# Substitutions in an antibody Fv against a DUF4242 domain

Target, a DUF4242 domain-containing protein from Pseudomonadota: MNNYIVTHTFKSKEAKEAFAKAGEGISEEEQIQSMTGENAACQMSWETPGDSLTMFCYWKAKSPDDVNTMLADYNEFFEPHQFELTNEPIKFTA

Starting antibody Fv: VH: EVQLVQSGAEVKKPGASVKVSCKASGYTFTNHEMYWVRQAPGQGLEWIGEINPLDGTTNFNEKFKSRATLTVDTSTSTAYLELSSLRSEDTAVYYCARHGILDYWGQGTLVTVSS VL: DIQMTQSPSSLSASVGDRVTITCKASQNISEILAWFQQKPGKAPKGLIRSADLLDSGVPSRFSGSGSGTDFTLTISSLQPEDFATYYCQQNKSKPWTFGQGTKVEIK

Predicted structure:
């Protein structure tokens, strides 16, 4: 398993709004389950406020393709995701 | 791409049981719930129940709870609906569907119950 | 259980017509409503989710509106491929329930 910081870029402000709306029918438990698998698992996610079109996630995954497979339902909202391979994170607080 | 491929049509007598399979591909089987819907000829759609493939937990429409069984085989990425004590009113097309941000549906399985 | 009531149950229309189908929920479902299209012998196909969010690949002539208990599907200019049966579905509360369907036929 590798560590990736993944930048998700919404196609537009309208796509960012549609993404939030699409999640209204999905429980937190269902969303966590859909983002956690043998080949890729989302560890943390940061949404940006306002009109910013970026969203950041920390993934443990075998490859970028494994992350893209898990995110396929969301393809309509995002430009192609950008991956940065990283080392293990350092936590400065608990 | 996500595909759900169901088993073939079945003809049954009243009182028998039927088991419909739904083989999933194109996604990680345990990441999404699977649900089942039926449609009697010329009628609307009726939700039967759901199964979480991760832990096998189920939830049923009360109408079917006593006669329906939902199972999964994660090694083959296949979901099953079994309906027992069949009656002529159970004649319908049975669909599996994967739930998520987008729902994907199987092609349907016609089950005919006649004496 | 939340009952979903569609109207009309059927309608006849010509190519180019504007078609409106309504769906009423017996309880508040917020915006957690989907619209499906079904052609004979085929599985239902998603059109709209969350009341007004168009599914990918669905033509822009389809639109949805509504919140709470009253919802509408509109086809702005009916095309030959749009003659089908349309269903609403709520997935706010289990069991998930569907409207009775609206059959759109050639006049």
């Amino acid at each position: 398993m590798n560590n990736y910081i993944v930048t998700h870029t919404f196609k537009s402000k309208e796509a960012k709004e549609a993404f939030a709306k699409a999640g209204e029918g999905i429980s937190e438990e269902e969303q966590i389950q859909s983002m956690t698998g043998e080949n890729a698992a989302c560890q943390m996610s940061w949404e940006t406020p306002g009109d910013s079109l970026t969203m950041f996630c920390y993934w443990k995954a075998k490859s970028p393709d494994d992350v893209n497979t898990m995110l396929a339902d969301y393809n309509e909202f995002f430009e192609p995701h950008q991956f940065e391979l990283t080392n293990e994170p350092i936590k400065f607080t608990a | 791409e996500v595909q759900l491929v169901q088993s073939g049509a079945e003809v049954k007598k009243p009182g028998a049981s039927v088991k419909v399979s739904c083989k999933a591909s194109g996604y990680t089987f345990t990441n999404h719930e699977m649900y089942w819907v039926r449609q009697a000829p010329g009628q609307g759609l009726e939700w039967i129940g759901e199964i979480n493939p991760l832990d096998g937990t189920t939830n049923f429409n009360e109408k079917f709870k006593s006669r329906a069984t939902l199972t999964v085989d994660t090694s083959t990425s296949t979901a099953y609906l079994e309906l027992s004590s069949l009656r002529s009113e159970d004649t319908a097309v049975y669909y599996c569907a994967r739930h998520g941000i987008l729902d994907y549906w199987g092609q349907g399985t016609l089950v005919t119950v006649s004496s | 259980d939340i009952q979903m009531t569609q109207s009309p149950s059927s309608l006849s229309a010509s190519v180019g017509d504007r078609v409106t189908i309504t769906c009423k929920a017996s309880q508040n479902i917020s915006e957690i409503l989907a619209w499906f299209q079904q052609k004979p012998g085929k599985a239902p196909k998603g059109l709209i989710r969350s009341a007004d969010l168009l599914d990918s690949g669905v033509p822009s002539r389809f639109s949805g509106s509504g919140s709470g208990t009253d919802f509408t599907l509109t086809i702005s200019s009916l095309q030959p491929e749009d003659f089908a049966t349309y269903y609403c579905q709520q997935n706010k509360s289990k069991p998930w329930t569907f409207g009775q369907g609206t059959k759109v036929e050639i006049k």

The site was largely helical, comprising A18, K21–E24, E29, E30, Q33, S34, T69, M70, D73, Y74, E76 and F77, along with loop residues G25, I26, T36 and G37. Target residues carry no prefix, while H: and L: mark the antibody's heavy and light chains. Numbering is sequential along each chain and follows no antibody convention.

All structures here were modeled, so every effect on binding is a prediction and not a measurement. Each variant was built on and compared with the baseline, meaning the best design up to that point.

## 1. H:L54D

In CDR-H2, H:L54 packed against Q33 before being replaced by aspartate. Predicted affinity was essentially unchanged, and the baseline stayed. The shorter, acidic side chain only grazed Q33, which suggests that the leucine's packing had contributed little.

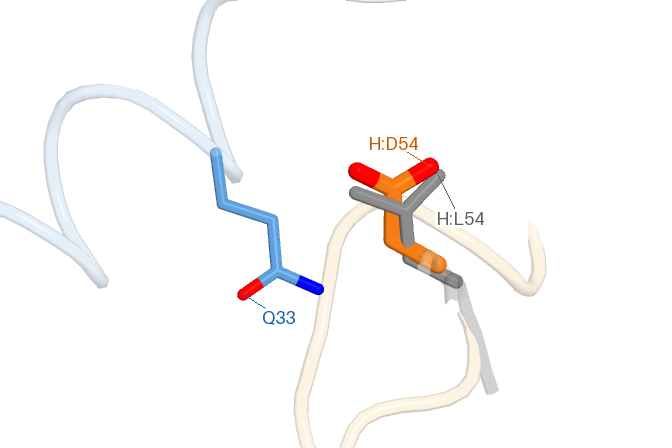
H:L54D beside Q33, with the old side chain in gray, the new one in orange and the target in blue. Here and below, any dashes link polar atoms that lie close in one sampled model; the text follows the consensus of the predictions, so the two can differ.

## 2. H:L54R

The same leucine, resting on Q33, was changed to arginine. This was predicted to boost binding, and the variant became the baseline.

H:R54 kept the packing on Q33 and formed hydrogen bonds to the backbone of Q33 and T36 and to the T36 side chain. Meanwhile, H:N31 lost its bonds to those backbone positions. Arginine's long stem can pack while its tip donates hydrogen bonds, so it probably served this helix end better than the asparagine had.

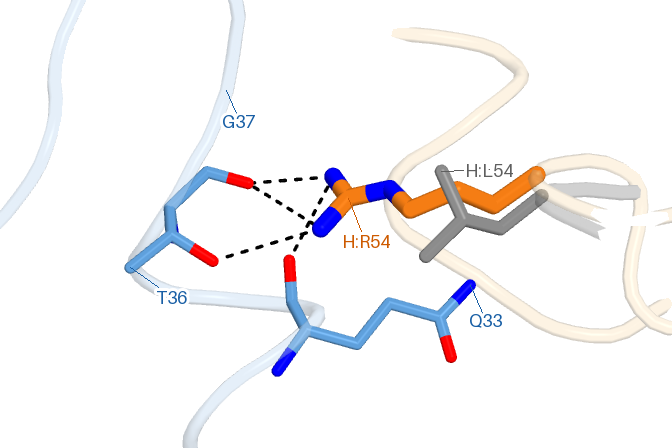
H:L54R with Q33, T36 and G37.

## 3. L:D55N

L:D55 in CDR-L2, which had no steady contact with the target, became asparagine. Predicted binding stayed about level, and the substitution was not kept. L:N55 found no lasting partner either, although L:I32 now packed on E24. The charge at L:55 seemed to matter little.

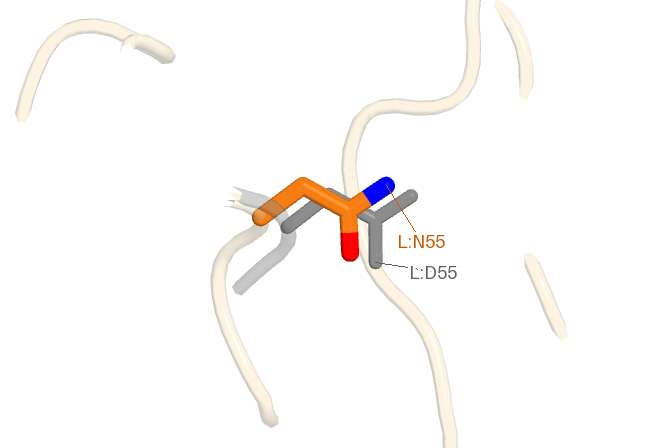
L:D55N, with no target residue near enough to be drawn.

## 4. H:N52D/L:S50H

H:N52 in CDR-H2 hydrogen-bonded to Q33. L:S50 in CDR-L2 packed on K21 and hydrogen-bonded with it, using the backbone of each residue. Changing them to aspartate and histidine was predicted to destabilize the complex severely, and the pair was rejected.

The model gave no reliable binding arrangement from which to read contacts. Aspartate would add negative charge near an acidic surface, and histidine might crowd K21, but neither could be blamed individually.

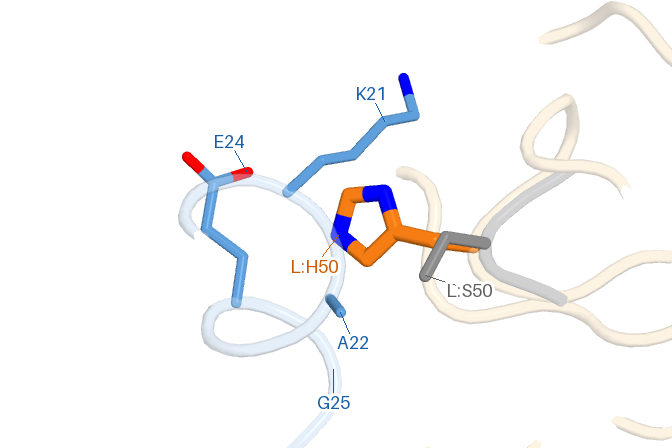
L:S50H with K21, A22, E24 and G25.

## 5. H:T30V/H:P53L

H:T30 in CDR-H1 bonded to Q33 through its own backbone, while H:P53 in CDR-H2 only brushed Q33. With valine and leucine in their places, the Fv was predicted to bind worse, so the baseline held.

Both contacts persisted and therefore did not explain the decline. Losing the proline may have loosened CDR-H2, though the valine's share was unknown.

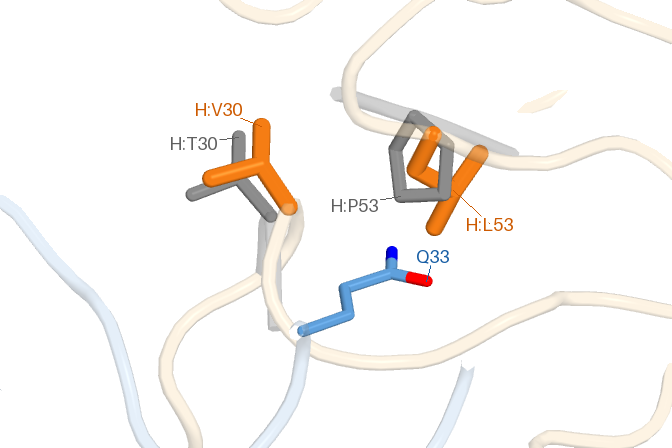
H:T30V/H:P53L near Q33.

## 6. H:H32F

H:H32 in CDR-H1 made glancing contact with Q33, S34 and D73 and was exchanged for phenylalanine. The prediction showed no appreciable change in affinity, and histidine was retained. The new ring packed on S34, but a small polar residue probably offered it little hydrophobic surface to bury.

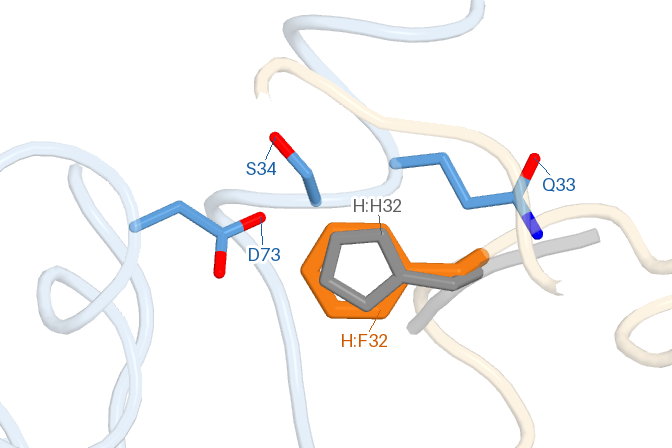
H:H32F with Q33, S34 and D73.

## 7. H:P53R/L:R49H

Arginine replaced H:P53, at the fringe of Q33, and histidine replaced the framework residue L:R49, which formed a salt bridge with E76. Together they were predicted to diminish binding and were dropped.

H:R53 hydrogen-bonded to Q33, but the shorter, mostly neutral H:H49 only skimmed A22, E76 and F77. Elsewhere, H:N31 packed on M70 and H:N52 bonded to E29, while H:D55 came near the like charge of E29. The backbone bonds from H:T30 and L:S50 disappeared, as did L:L53's packing on A22. The missing salt bridge was a plausible cost, though either substitution could have contributed.

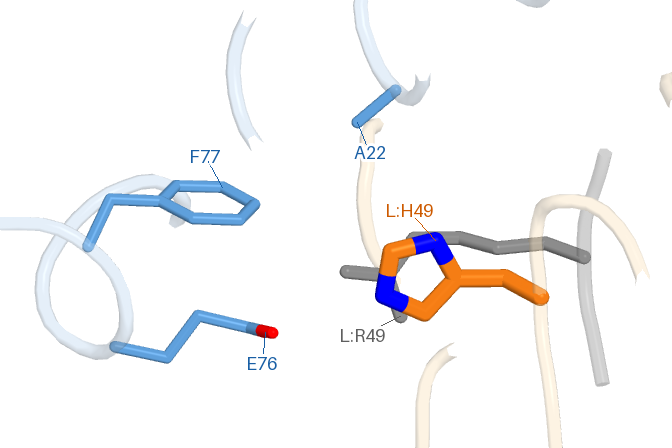
L:R49H with A22, E76 and F77.

## 8. H:R98S

At the base of CDR-H3, H:R98 formed a salt bridge with D73. When it became serine, predicted affinity was far lower, and the arginine stayed.

No trustworthy model of the complex emerged. Serine has neither the reach nor the charge to pair with D73 in the same way, so this single substitution pointed to the salt bridge as an anchor. The arginine may also have supported the loop's shape.

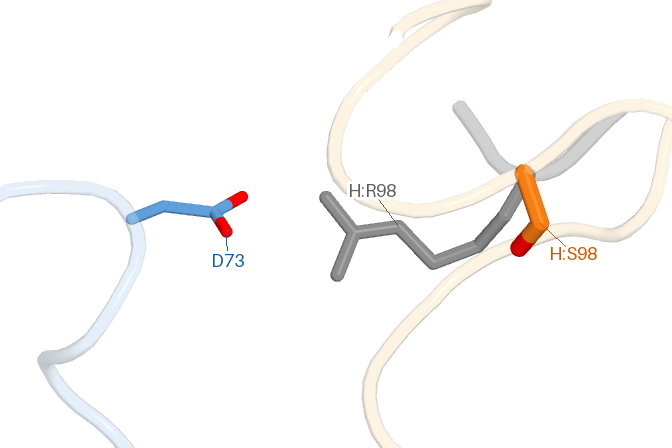
H:R98S near D73, with the variant laid onto the earlier design's pose.

## 9. H:T30S

H:T30, whose backbone bonded to Q33, was trimmed to serine. The variant was predicted to bind about as well as the baseline and was not adopted. The bond survived, as expected for a main-chain interaction, and threonine's methyl group appeared dispensable.

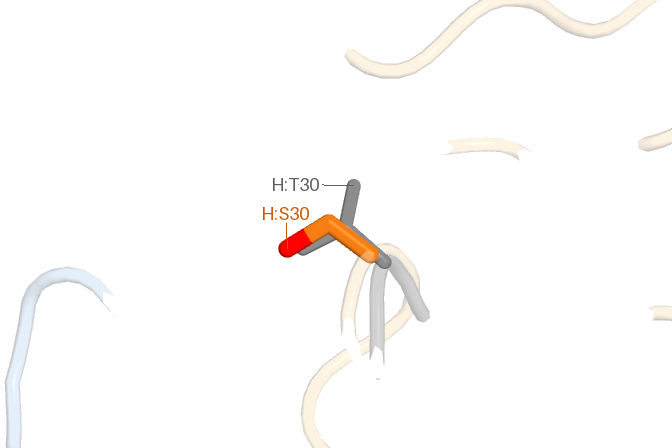
H:T30S, with no target residue within drawing range.

## 10. L:R49K/L:S50Y

These neighbors held different partners: L:R49 paired with E76, and L:S50 packed and hydrogen-bonded with K21. Lysine and tyrosine at these positions were predicted to diminish binding sharply, leaving the baseline in place.

Despite its positive charge, L:K49 made no steady target contact. L:Y50 packed on K21, A22 and G25 and kept its own backbone bond to K21, but lost the bond to K21's backbone. Broader packing apparently could not replace the specific polar contacts, although the two substitutions' effects were not separated.

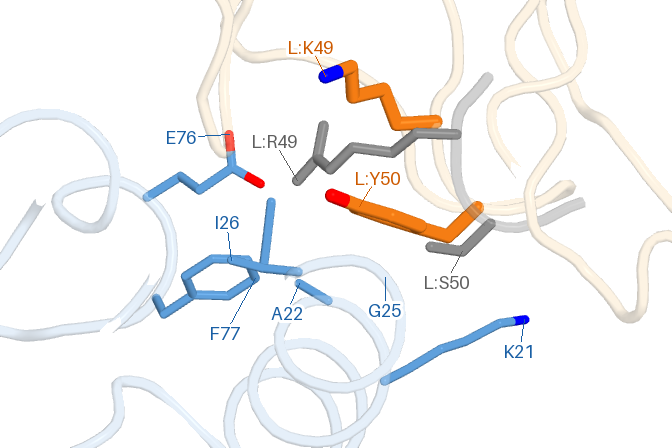
L:R49K/L:S50Y with K21, A22, G25, I26, E76 and F77.

## 11. H:G100S

H:G100 in CDR-H3 lay in light contact with I26 and D73. Serine here left predicted affinity about the same and was not carried forward. It gained a hydrogen bond to D73 while L:S50 lost its backbone bond to K21, so gain and loss may have canceled.

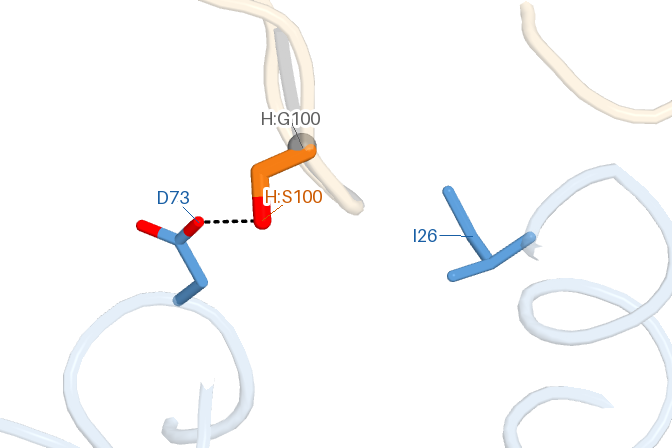
H:G100S with I26 and D73.

## 12. H:E33F

H:E33 in CDR-H1 sat close to the target's E30, placing like charges together. Its replacement by phenylalanine was predicted to stabilize the complex, and this variant became the baseline.

H:F33 packed on E30. In addition, H:H99 gained a hydrogen bond to the G25 backbone, and L:E31 packed on E24. The substitution likely both relieved repulsion and supplied a flat surface for the glutamate's carbon stem.

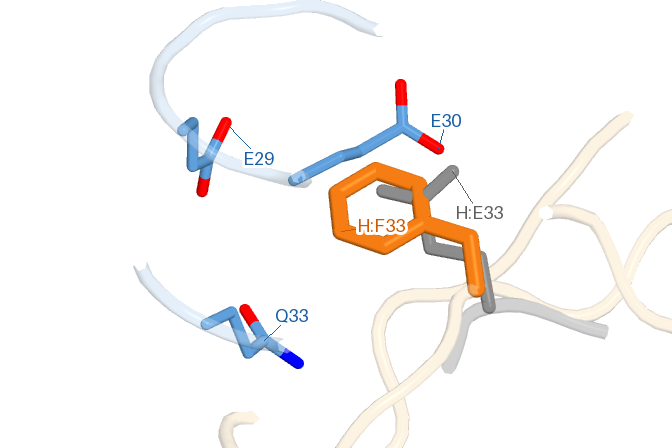
H:E33F with E29, E30 and Q33.

## 13. H:P53R

H:P53, still only brushing Q33, was changed to arginine, this time alone. Predicted affinity was lower, and the proline remained.

H:R53 scarcely reached Q33. H:N31 gained a main-chain bond with S34 and packing on M70, and H:H32 packed on S34, but L:S50 lost its backbone bond to K21. Every variant lacking this proline had fared worse, consistent with its rigid ring setting the shape of CDR-H2.

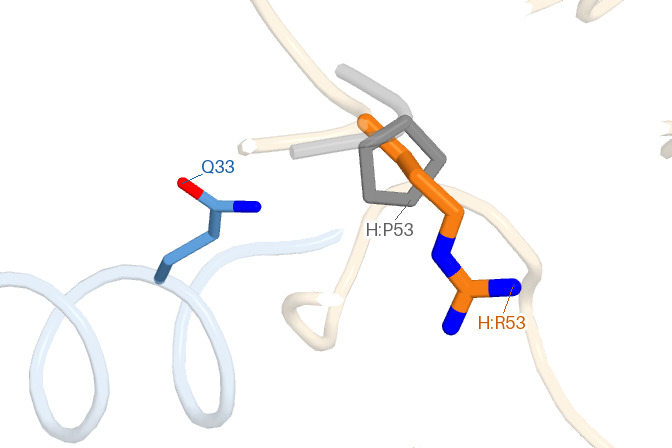
H:P53R beside Q33.

## 14. H:G100V

In the current baseline, H:G100 just touched I26. With valine there, the Fv was predicted to bind worse, and glycine was kept.

H:V100 made only marginal contact with I26, S34, D73 and Y74. H:H99 lost its G25 bond and its packing on I26, which H:I101 took over, and L:S50 lost its backbone bond to K21. H:N31 packed on M70, while H:E50 approached the like-charged E30. A branched side chain probably displaced the loop in a space that had tolerated serine.

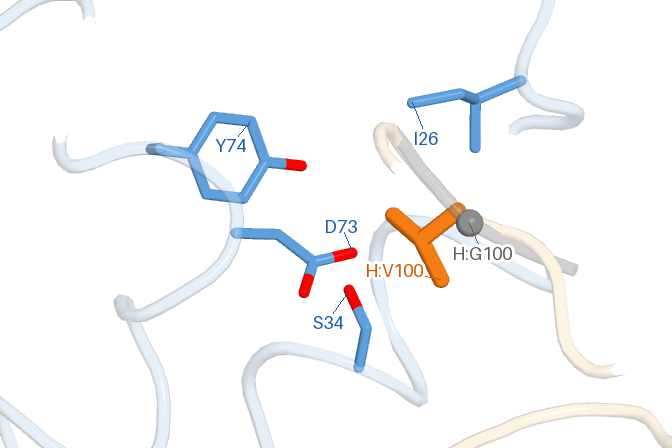
H:G100V with I26, S34, D73 and Y74.

## 15. H:T30R/H:R54G

H:T30, backbone-bonded to Q33, became arginine, while H:R54, which packed on Q33 and bonded to Q33 and T36, became glycine. The combination was predicted to destabilize the complex and was set aside.

H:R30 preserved the backbone bond, but H:G54 hardly met Q33. H:N31 recovered its bonds to the Q33 and T36 backbone and packed on M70, while H:L102 lost its packing on D73. Given the earlier benefit of H:R54, its removal was the likelier cause, though H:T30R was not tested alone.

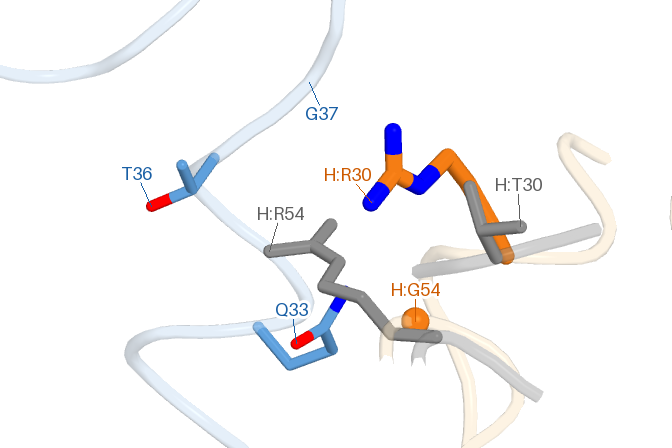
H:T30R/H:R54G with Q33, T36 and G37.

## 16. H:T28P/H:L102I

H:T28 in CDR-H1 had no lasting target contact, and H:L102 in CDR-H3 packed on D73. With proline and isoleucine substituted, predicted affinity was higher, and the pair entered the baseline.

H:P28 packed on T69, and H:N31 on M70. H:I102 kept the packing on D73, and the backbones of both H:I101 and H:I102 now hydrogen-bonded to that aspartate. Proline may have steadied CDR-H1 while isoleucine turned the CDR-H3 main chain toward D73, but the credit belonged to the pair.

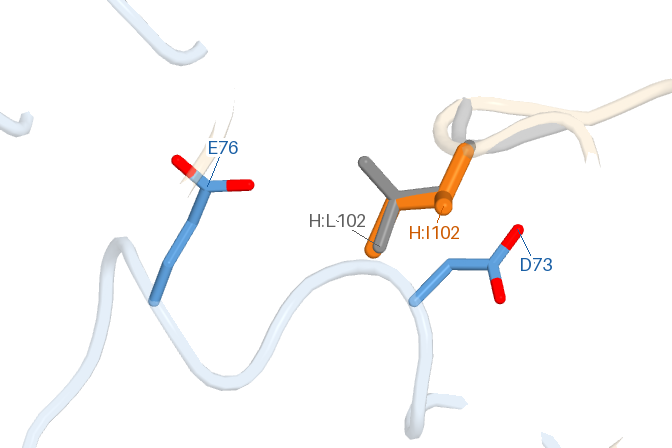
H:L102I with D73 and E76.

## 17. H:R98H/H:I102D

Both residues engaged D73, H:R98 through its salt bridge and H:I102 through packing and a backbone bond. Histidine and aspartate in their places were predicted to bind far worse and were rejected.

H:H98 barely reached D73, and H:D102 lay near the negative charge of E76. H:I101 lost its backbone bond to D73 and packed on I26 in place of H:H99. Removing a positive charge while adding a negative one probably made CDR-H3 a poor match for this acidic helix.

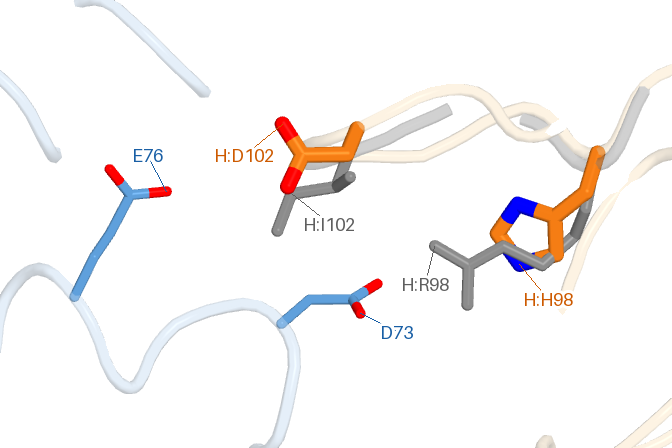
H:R98H/H:I102D with D73 and E76.

## What the target wants from a binder

The best design carried H:T28P/H:E33F/H:L54R/H:L102I. It was predicted to bind far better than the starting Fv, and its interface was modeled with confidence.

Final design: VH: EVQLVQSGAEVKKPGASVKVSCKASGYPFTNHFMYWVRQAPGQGLEWIGEINPRDGTTNFNEKFKSRATLTVDTSTSTAYLELSSLRSEDTAVYYCARHGIIDYWGQGTLVTVSS VL: DIQMTQSPSSLSASVGDRVTITCKASQNISEILAWFQQKPGKAPKGLIRSADLLDSGVPSRFSGSGSGTDFTLTISSLQPEDFATYYCQQNKSKPWTFGQGTKVEIK

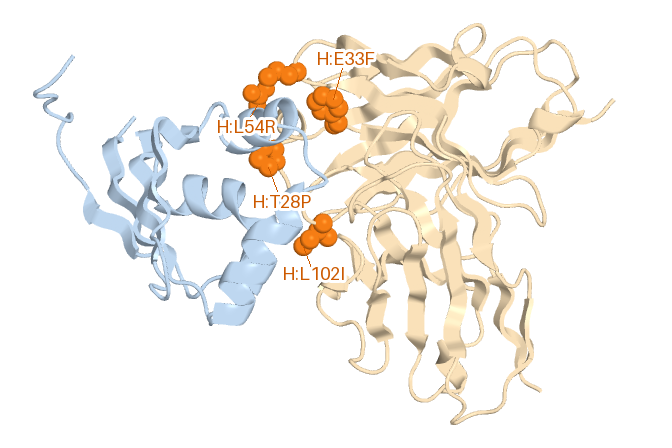
The whole final complex, with the target in pale blue, the binder in pale orange and side chains that differ from the start as orange spheres.

The predictions favored arginine at H:98 to pair with D73, supported by backbone bonds from H:I101 and H:I102. They also favored keeping L:R49, the original partner of E76, although it was only changed in combination and that bridge was not evident in the final model. At Q33 and T36, they favored the long hydrogen-bond donor H:R54, alongside H:N52 and the backbone of H:30. Opposite E30, an uncharged aromatic ring at H:33 did better than glutamate.

In the final model, K21 was held by the small L:S50 and the acidic L:E31 and L:D52. Packing came from H:P28 on T69, H:N31 on M70, H:H99 on I26, H:I101 on A22 and Y74, and L:L53 on A18 and A22.

The predictions argued against shortening H:R98, replacing H:P53 or putting a branched side chain at H:100. Paired substitutions also cautioned against rings at L:50 and acids at H:52 or H:102. Overall, they favored positive or neutral groups facing the target's carboxylates, placed without disturbing the loops that carried the backbone hydrogen bonds.